# Antibody Fv substitutions against ribosomal protein uL29

A phenylalanine projecting from a helix lay at the centre of this site, with side chains from both antibody chains gathered around its ring. It belongs to the target, large ribosomal subunit protein uL29 from Mycoplasmatota. All structures and binding effects described here are model predictions, and experiments might show something different.

Target sequence: MVFKDLKTKSVEELQKLVNDLKAELLTLRFKNRTGQLDQSHKINAVKKDIARALTALVQLKGDK

Starting Fv: VH: QVELVQSGAEVKKPGESLKISCKGSGYSFAYSFVGWVRQAPGKGLEWMGIIDPAESLTRYSPSFQGQVTISADKSISTAYLQWSSLKASDTAMYYCATTLRGSVALGYWGQGTLVTVSS VL: DIALTQPASVSGSPGQSITISCTGTSSDLEKSNSISWYQQHPGKAPKLMIYDVSKRPSGVSNRFSGSKSGNTASLTISGLQAEDEADYYCSSLGSDGTTGVFGGGTKLTVL

The two are predicted to dock like this:
């Protein structure tokens, strides 16, 4: 996920992206807890993407 | 030694808001998921939703998405279920439950909170 | 998403064995390893009896056993006792792997 591409998104688009990523993270954590997650590195990758999207969202709201 | 203590019974009118609580003790609250289950009078169990308090992540049954809000405050080991505008059809017993270690099964249950909504 | 079908009622005599079935409306139950069974006496909170298809929590009698064959999970109670008279619910995760579903429940009567 490239931070430059995130900065071109609207507030509404970024909020939807954050919500979708959080839904994915819950699914991954649930699968991990039950031993059904094949690729545990995906948890950290999704958490990083959430952090990037939240940073872009904060900067966009602060510019207004 | 795991215990879930729910807030007391509520009698409300349609249109009123409500937030009920579920306080956990005897386990690491942040490491267990908390589920909410509804049981209307004389009816079966309905899975409403679950929260991961460590990450503040929620999932709702489609039937309850947009109808209630599930939240948690891990600093006081407490989960919440709330309505912005109650309906008579919300009259039910509401249980919180926490998952067993290493499973998604609801191993420990609160005593229930009876919510009565009538005009 | 998945619906779980249970018989409305079952009955047995003290000392007998009975089986309560839980069948998925799709093949998703066949794939599930997160099947659980709950016992509920009138006026009480549910109690977990079986989790992960066949495991018993600490403090649950070995008279209770769980199994799965194809798209049907089963709870078997051996040596039936009067205290076993209750409602029994199966549960599983839905297709998204995080949304839970309960069966409609089965009333067990001990005659």
């Amino acid at each position: 996920m490239v931070f430059k591409d995130l900065k071109t998104k609207s507030v509404e688009e970024l909020q939807k992206l954050v919500n979708d990523l959080k839904a994915e993270l819950l699914t991954l954590r649930f699968k991990n807890r039950t031993g059904q997650l094949d690729q545990s590195h995906k948890i950290n990758a999704v958490k990083k993407d959430i952090a990037r999207a939240l940073t872009a969202l904060v900067q966009l709201k602060g510019d207004k | 030694q795991v215990e879930l203590v729910q807030s007391g019974a509520e009698v409300k009118k349609p249109g009123e808001s409500l937030k009920i609580s579920c306080k956990g003790s005897g386990y690491s609250f942040a490491y267990s998921f908390v589920g909410w289950v509804r049981q209307a009078p004389g009816k079966g169990l309905e899975w409403m939703g679950i929260i991961d308090p460590a990450e503040s992540l929620t999932r709702y049954s489609p039937s309850f998405q947009g109808q209630v809000t599930i939240s948690a405050d891990k600093s006081i080991s407490t989960a919440y279920l709330q309505w912005s505008s109650l309906k008579a059809s919300d009259t039910a017993m509401y249980y919180c439950a926490t998952t067993l270690r290493g499973s998604v099964a609801l191993g420990y249950w609160g005593q229930g909170t009876l919510v009565t909504v009538s005009s | 998403d998945i619906a779980l079908t249970q018989p409305a009622s079952v009955s047995g005599s003290p000392g007998q064995s009975i089986t309560i079935s839980c069948t998925g409306t799709s093949s998703d139950l066949e794939k599930s390893n997160s099947i659980s069974w709950y016992q509920q006496h009138p006026g009480k909170a549910p109690k977990l009896m079986i989790y992960d298809v066949s495991k018993r929590p600490s403090g649950v009698s070995n008279r209770f056993s769980g199994s799965k064959s194809g798209n049907t999970a089963s709870l078997t109670i051996s040596g039936l006792q009067a205290e076993d008279e209750a409602d029994y619910y199966c549960s599983s995760l839905g297709s998204d792997g995080t949304t839970g579903v309960f069966g409609g429940g089965t009333k067990l009567t001990v005659l």

The prefixes H: and L: mark the binder's heavy and light chains, and unprefixed residues belong to the target. Numbering runs sequentially along each chain and follows no antibody scheme.

In the starting model, that phenylalanine, Phe30, was surrounded by H:Phe33, H:Ile50, H:Val104, L:Leu93 and L:Thr98. Further along the helix, H:Leu57 lay against Lys22, Leu25 and Leu26. Basic residues bordered this nonpolar patch: Arg29 formed a salt bridge with H:Asp52, Lys47 paired with H:Glu55, and Arg33 was hydrogen-bonded to H:Thr99 and the backbone of H:Tyr31. Each step was made on the best design up to that point, called the parent, and compared with it.

## Step 1: H:G102Y/L:S34T

Predicted binding was unchanged by H:G102Y/L:S34T. In CDR-H3, H:Gly102 had only grazed Arg33, and the much larger tyrosine merely brushed Arg33 and Thr34. Position L:34, in CDR-L1, had no lasting contact as either serine or threonine. The added ring apparently found no surface to settle on, and the parent was kept.

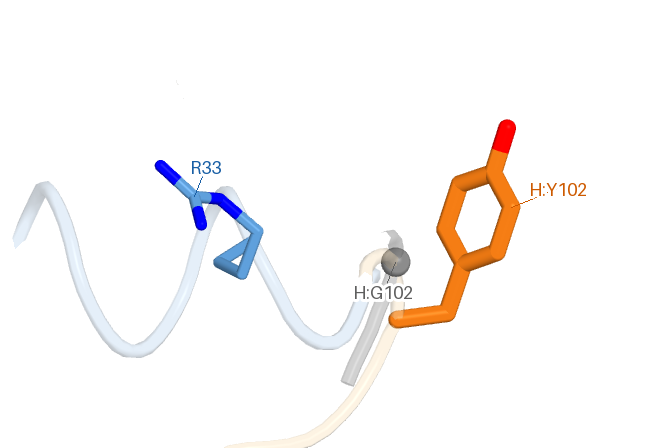
H:G102Y beside Arg33, with the old side chain in gray, the new one in orange and the target residue in blue. Dashes in these pictures mark polar contacts in a single prediction; the text counts only contacts that most of the models share.

## Step 2: H:L57F/L:N33H

The pair H:L57F/L:N33H ranked worse and was dropped. H:Leu57 of CDR-H2 had rested on Lys22, Leu25 and Leu26, whereas L:Asn33 had no stable contact. The variant could not be placed reliably on the target, so its contacts are unknown. A rigid aromatic ring may fit that helical surface less well than leucine, although the histidine cannot be excluded as a cause.

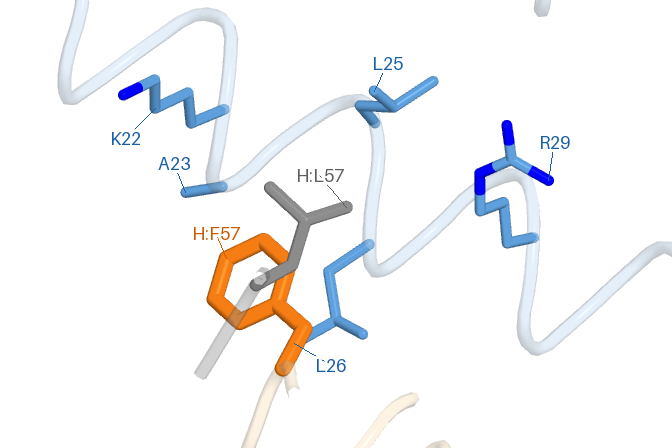
H:L57F with target residues Lys22, Ala23, Leu25, Leu26 and Arg29.

## Step 3: H:Y31W/H:L57I

With H:Y31W/H:L57I, predicted binding was reduced, so the parent stayed. Again the modelled complex was too uncertain to read, leaving open what became of the H:31 backbone bond to Arg33 and the H:57 packing. Isoleucine is as hydrophobic as leucine but branches closer to the backbone. Both variants lacking H:Leu57 had lost ground, which suggests that shape matters there, but each carried another substitution.

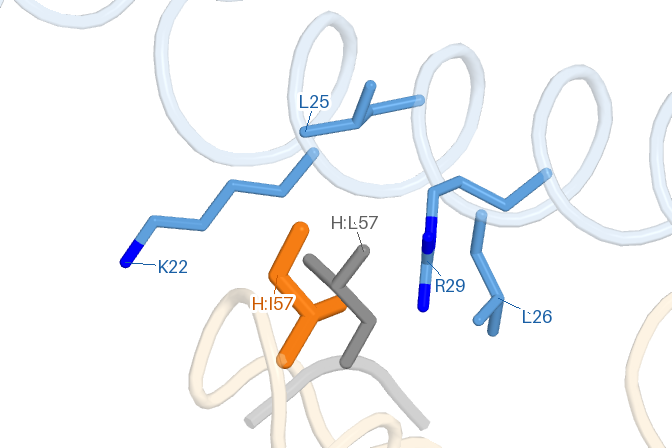
H:L57I with target residues Lys22, Leu25, Leu26 and Arg29.

## Step 4: H:S32T

H:S32T ranked level with the parent and was not retained. This CDR-H1 serine made only glancing contact with Arg33, as did the threonine. Keeping the hydroxyl and adding a methyl group seemed to matter little at so peripheral a position.

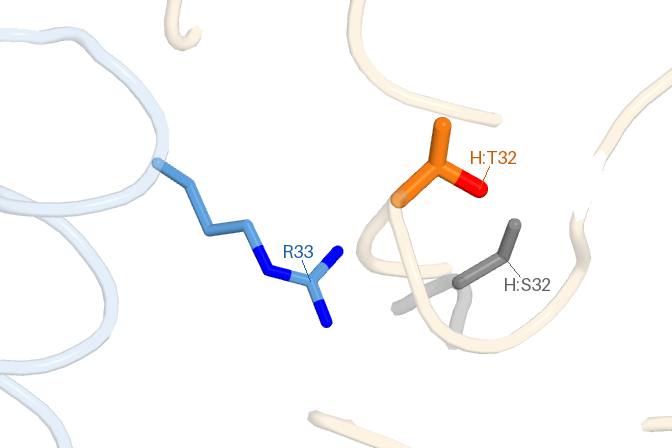
H:S32T next to the target's Arg33.

## Step 5: H:I50L/H:L100Y

Combining H:I50L/H:L100Y is expected to leave affinity about the same. In CDR-H2, leucine kept the isoleucine's contact with Phe30 and also reached Leu26. In CDR-H3, tyrosine skimmed Arg33 just as H:Leu100 had. Nearby, H:Asp52 came to rest against Arg29. The extra contacts brought no evident benefit, and neither substitution was carried forward.

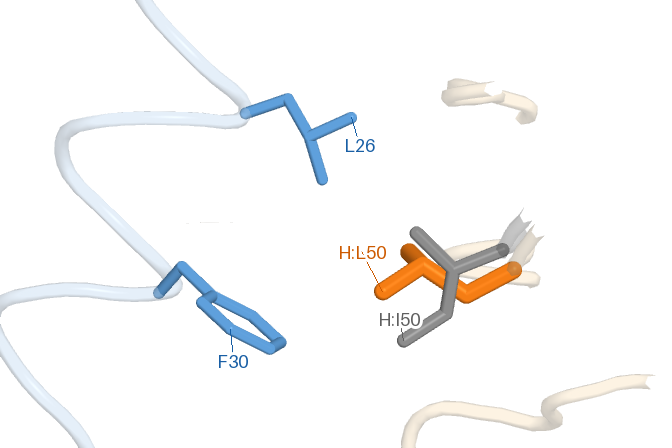
H:I50L with the target's Leu26 and Phe30.

## Step 6: H:Y31D

H:Y31D was superior by the score and became the parent. Both tyrosine and aspartate bonded to Arg33 through the CDR-H1 backbone, an interaction that needs no particular side chain. H:Asp52 gained packing against Arg29, but it had done so in step 5 without benefit, so the contacts do not readily explain the result. An acidic group might suit this basic surface, or the loop might simply sit better without a bulky ring.

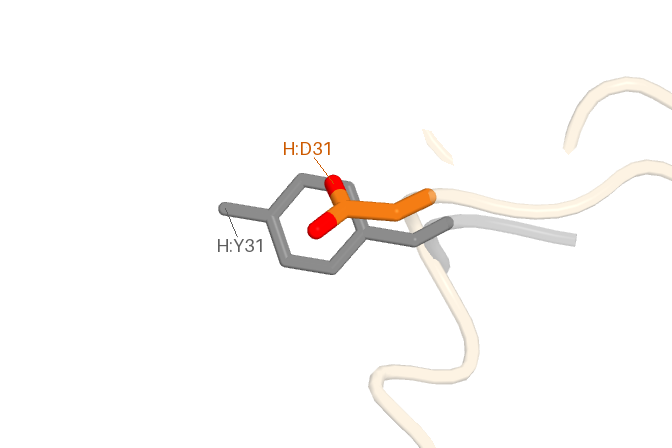
H:Y31D, with no target residue near enough to be drawn.

## Step 7: L:D96F

L:D96F left predicted binding essentially where it was, and the parent stood. The CDR-L3 aspartate had lightly touched Thr27, and the phenylalanine made no persistent contact at all. A hydrophobic side chain generally helps when it is buried, and this one appeared to have no partner.

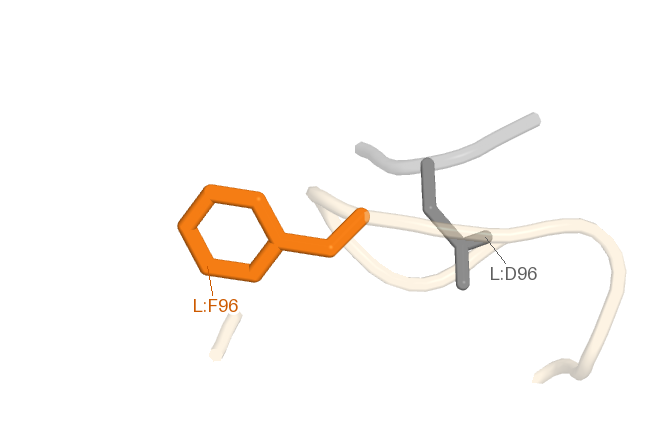
L:D96F, with no target residue within drawing range.

## Step 8: H:V104P

Predicted binding was greatly improved by H:V104P, which joined H:Y31D in the parent. Valine had leaned on Phe30, while proline covered both Phe30 and Thr34. The neighbouring stretch of CDR-H3 also engaged, forming main-chain hydrogen bonds from H:Gly102 to the Arg33 backbone and from H:Ser103 to the Thr34 backbone. The packing of H:Asp52 against Arg29 was lost.

Proline's ring restricts its own backbone while still offering a nonpolar face. Here it plausibly held the loop in a shape that matched the end of the target helix, which would explain why the changes extended beyond the substituted residue.

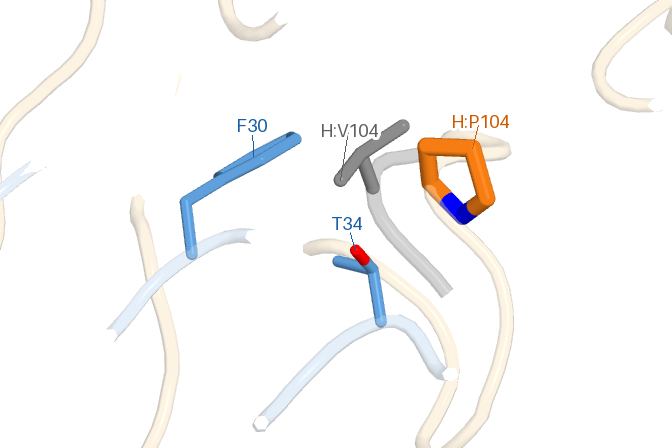
H:V104P with the target's Phe30 and Thr34.

## Step 9: H:G102R/L:T98V

The H:G102R/L:T98V variant ranked better, and both substitutions were carried forward. Arginine gave up the glycine's backbone bond to Arg33 and lay only loosely along Arg33, Thr34 and Gly35. In the parent, L:Thr98 of CDR-L3 had contacted Leu26 and Phe30. Valine met Thr27 and Phe30, while L:Leu93 no longer packed against that ring.

Valine has nearly the shape of threonine, with a methyl in place of the hydroxyl, and may be the better neighbour for an aromatic ring. However, neither substitution was tested alone, and the contacts give no clear account of the gain, so the credit belongs to the pair.

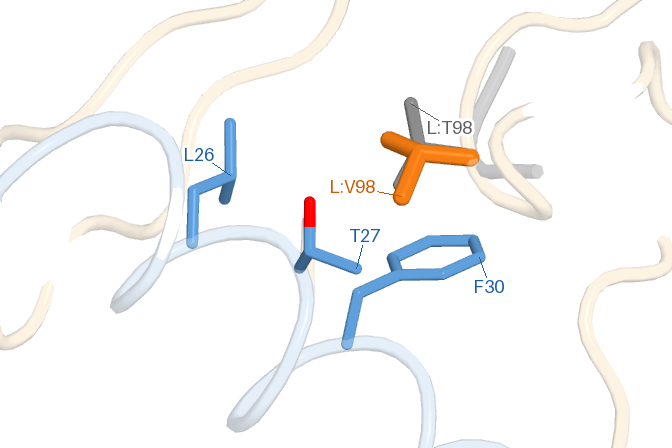
L:T98V with target residues Leu26, Thr27 and Phe30.

## Step 10: H:A30T

By the score, H:A30T was equivalent to the parent, and it was set aside. The CDR-H1 alanine had made no consistent contact, and threonine just reached Arg29 and Arg33. Its neighbour H:Asp31 gained a salt bridge to Arg33. Ion pairs at the edge of an interface often barely repay the cost of displacing water, which may have been the case here.

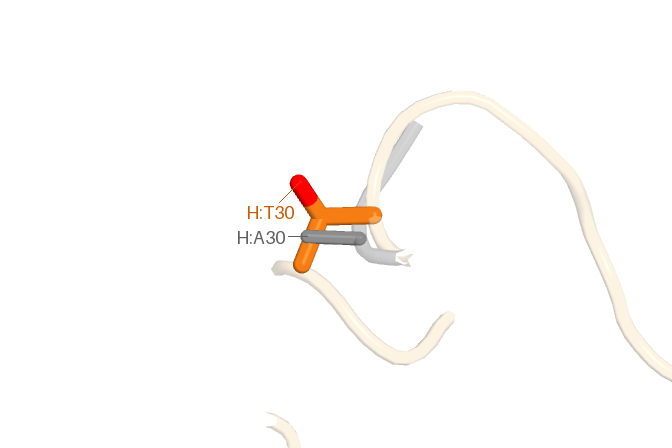
H:A30T, with no target residue close enough to appear.

## Step 11: L:G97P

L:G97P is expected to reduce affinity, so the glycine stayed. Its backbone, in CDR-L3, had been hydrogen-bonded to Gln36 in the target loop beyond the helix. Proline lost that bond and rested against Lys31, while L:Leu93 regained contact with Phe30. Proline has no amide hydrogen and cannot adopt many conformations open to glycine. Either limitation could have cost the bond, and the new packing apparently did not compensate.

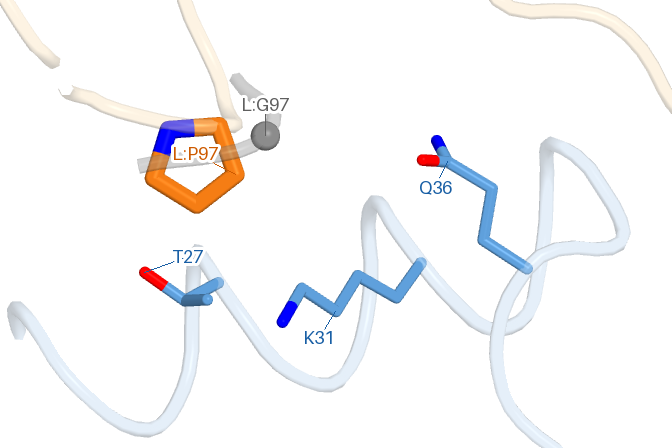
L:G97P with target residues Thr27, Lys31 and Gln36.

## Step 12: H:R59D/H:R101W

The double substitution H:R59D/H:R101W was inferior by the score and was discarded. In the parent, H:Arg59 of CDR-H2 lay across Leu26 and hydrogen-bonded to Thr27 and the backbone of Ala23. Aspartate, shorter and lacking arginine's donor groups, kept only the Leu26 contact.

The CDR-H3 change looked favorable in itself. Tryptophan removed a positive charge close to Arg33 and packed against that residue. The variant also gained a bond from the H:Leu100 backbone to Arg33 and contact between L:Leu93 and Phe30. Loss of the H:Arg59 hydrogen bonds is therefore the likelier cause, though the substitutions were not separated.

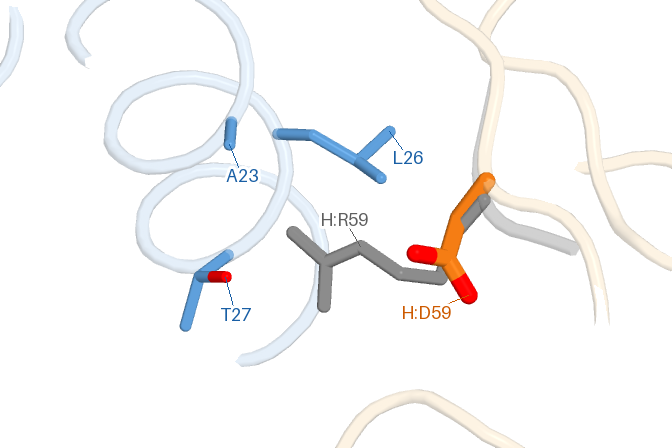
H:R59D with target residues Ala23, Leu26 and Thr27.

## Step 13: H:S103T

No appreciable change in predicted binding followed H:S103T, and serine was retained. Both residues made the same backbone-to-backbone hydrogen bond with Thr34. Because that bond uses only main-chain atoms, an extra methyl group presumably had little bearing on it.

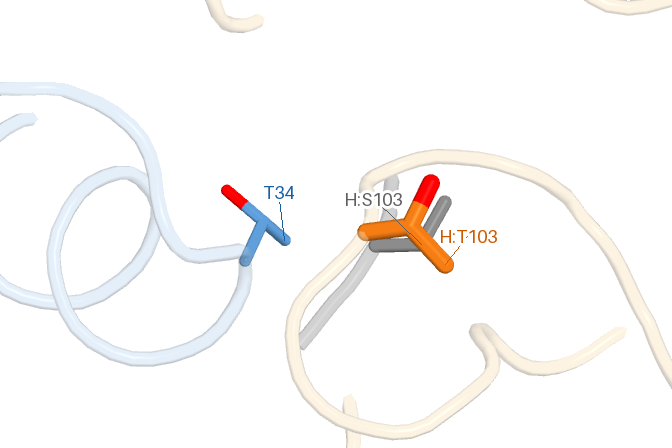
H:S103T beside the target's Thr34.

## Step 14: H:D31N

H:D31N ranked alongside the parent, which remained in place. Asparagine preserved the backbone bond to Arg33. It is about the size of aspartate but neutral, so the result argues against negative charge as the source of the gain in step 6.

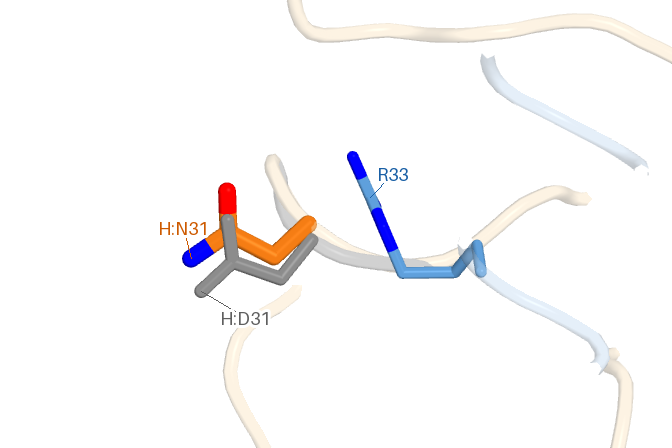
H:D31N beside the target's Arg33.

## Step 15: H:D31T/H:S32G

Predicted binding held steady with H:D31T/H:S32G, and the pair was not adopted. Threonine maintained the backbone bond to Arg33, and glycine touched that residue as faintly as serine had. Aspartate, asparagine and, in this pairing, threonine thus all served at H:31. The simplest reading is that a small polar residue suited the position better than a large aromatic one.

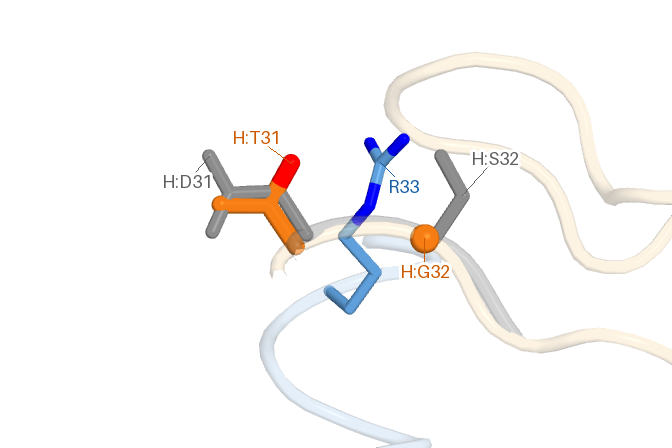
H:D31T/H:S32G with the target's Arg33.

## The final design

The best design was the parent established in step 9, carrying H:Y31D/H:G102R/H:V104P/L:T98V. It ranked far better than the starting Fv, and its interface was predicted with confidence.

Final Fv: VH: QVELVQSGAEVKKPGESLKISCKGSGYSFADSFVGWVRQAPGKGLEWMGIIDPAESLTRYSPSFQGQVTISADKSISTAYLQWSSLKASDTAMYYCATTLRRSPALGYWGQGTLVTVSS VL: DIALTQPASVSGSPGQSITISCTGTSSDLEKSNSISWYQQHPGKAPKLMIYDVSKRPSGVSNRFSGSKSGNTASLTISGLQAEDEADYYCSSLGSDGVTGVFGGGTKLTVL

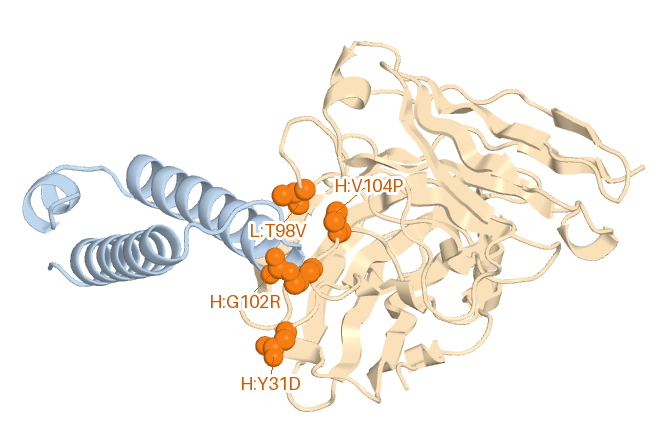
The whole final complex, with the target in pale blue, the binder in pale orange and the side chains that differ from the start as orange spheres.

## What this target wants from a binder

The predictions favor a nonpolar enclosure for Phe30, built from H:Phe33, an aliphatic residue at H:50, proline at H:104 and valine at L:98. The proline has the strongest support, and it came with backbone pairing between CDR-H3 and the end of the helix. The valine was favored in combination with H:Arg102.

Along the helix, the models favor leucine at H:57 against Lys22, Leu25 and Leu26, and arginine at H:59 as a long hydrogen-bond donor to Ala23 and Thr27. Both preferences are inferred from paired substitutions. The acidic H:Asp52 and H:Glu55 complemented Arg29 and Lys47, though neither was varied. Where the binder's backbone makes the bond, compact residues are favored: a small polar one at H:31, serine or threonine at H:103, and glycine at L:97.

Aromatic rings at the margins, at H:100, H:102 or L:96, offered no predicted advantage. The changes to avoid, on this evidence, are a bulky aromatic at H:31, a differently shaped hydrophobe at H:57, a short acid at H:59 and proline at L:97.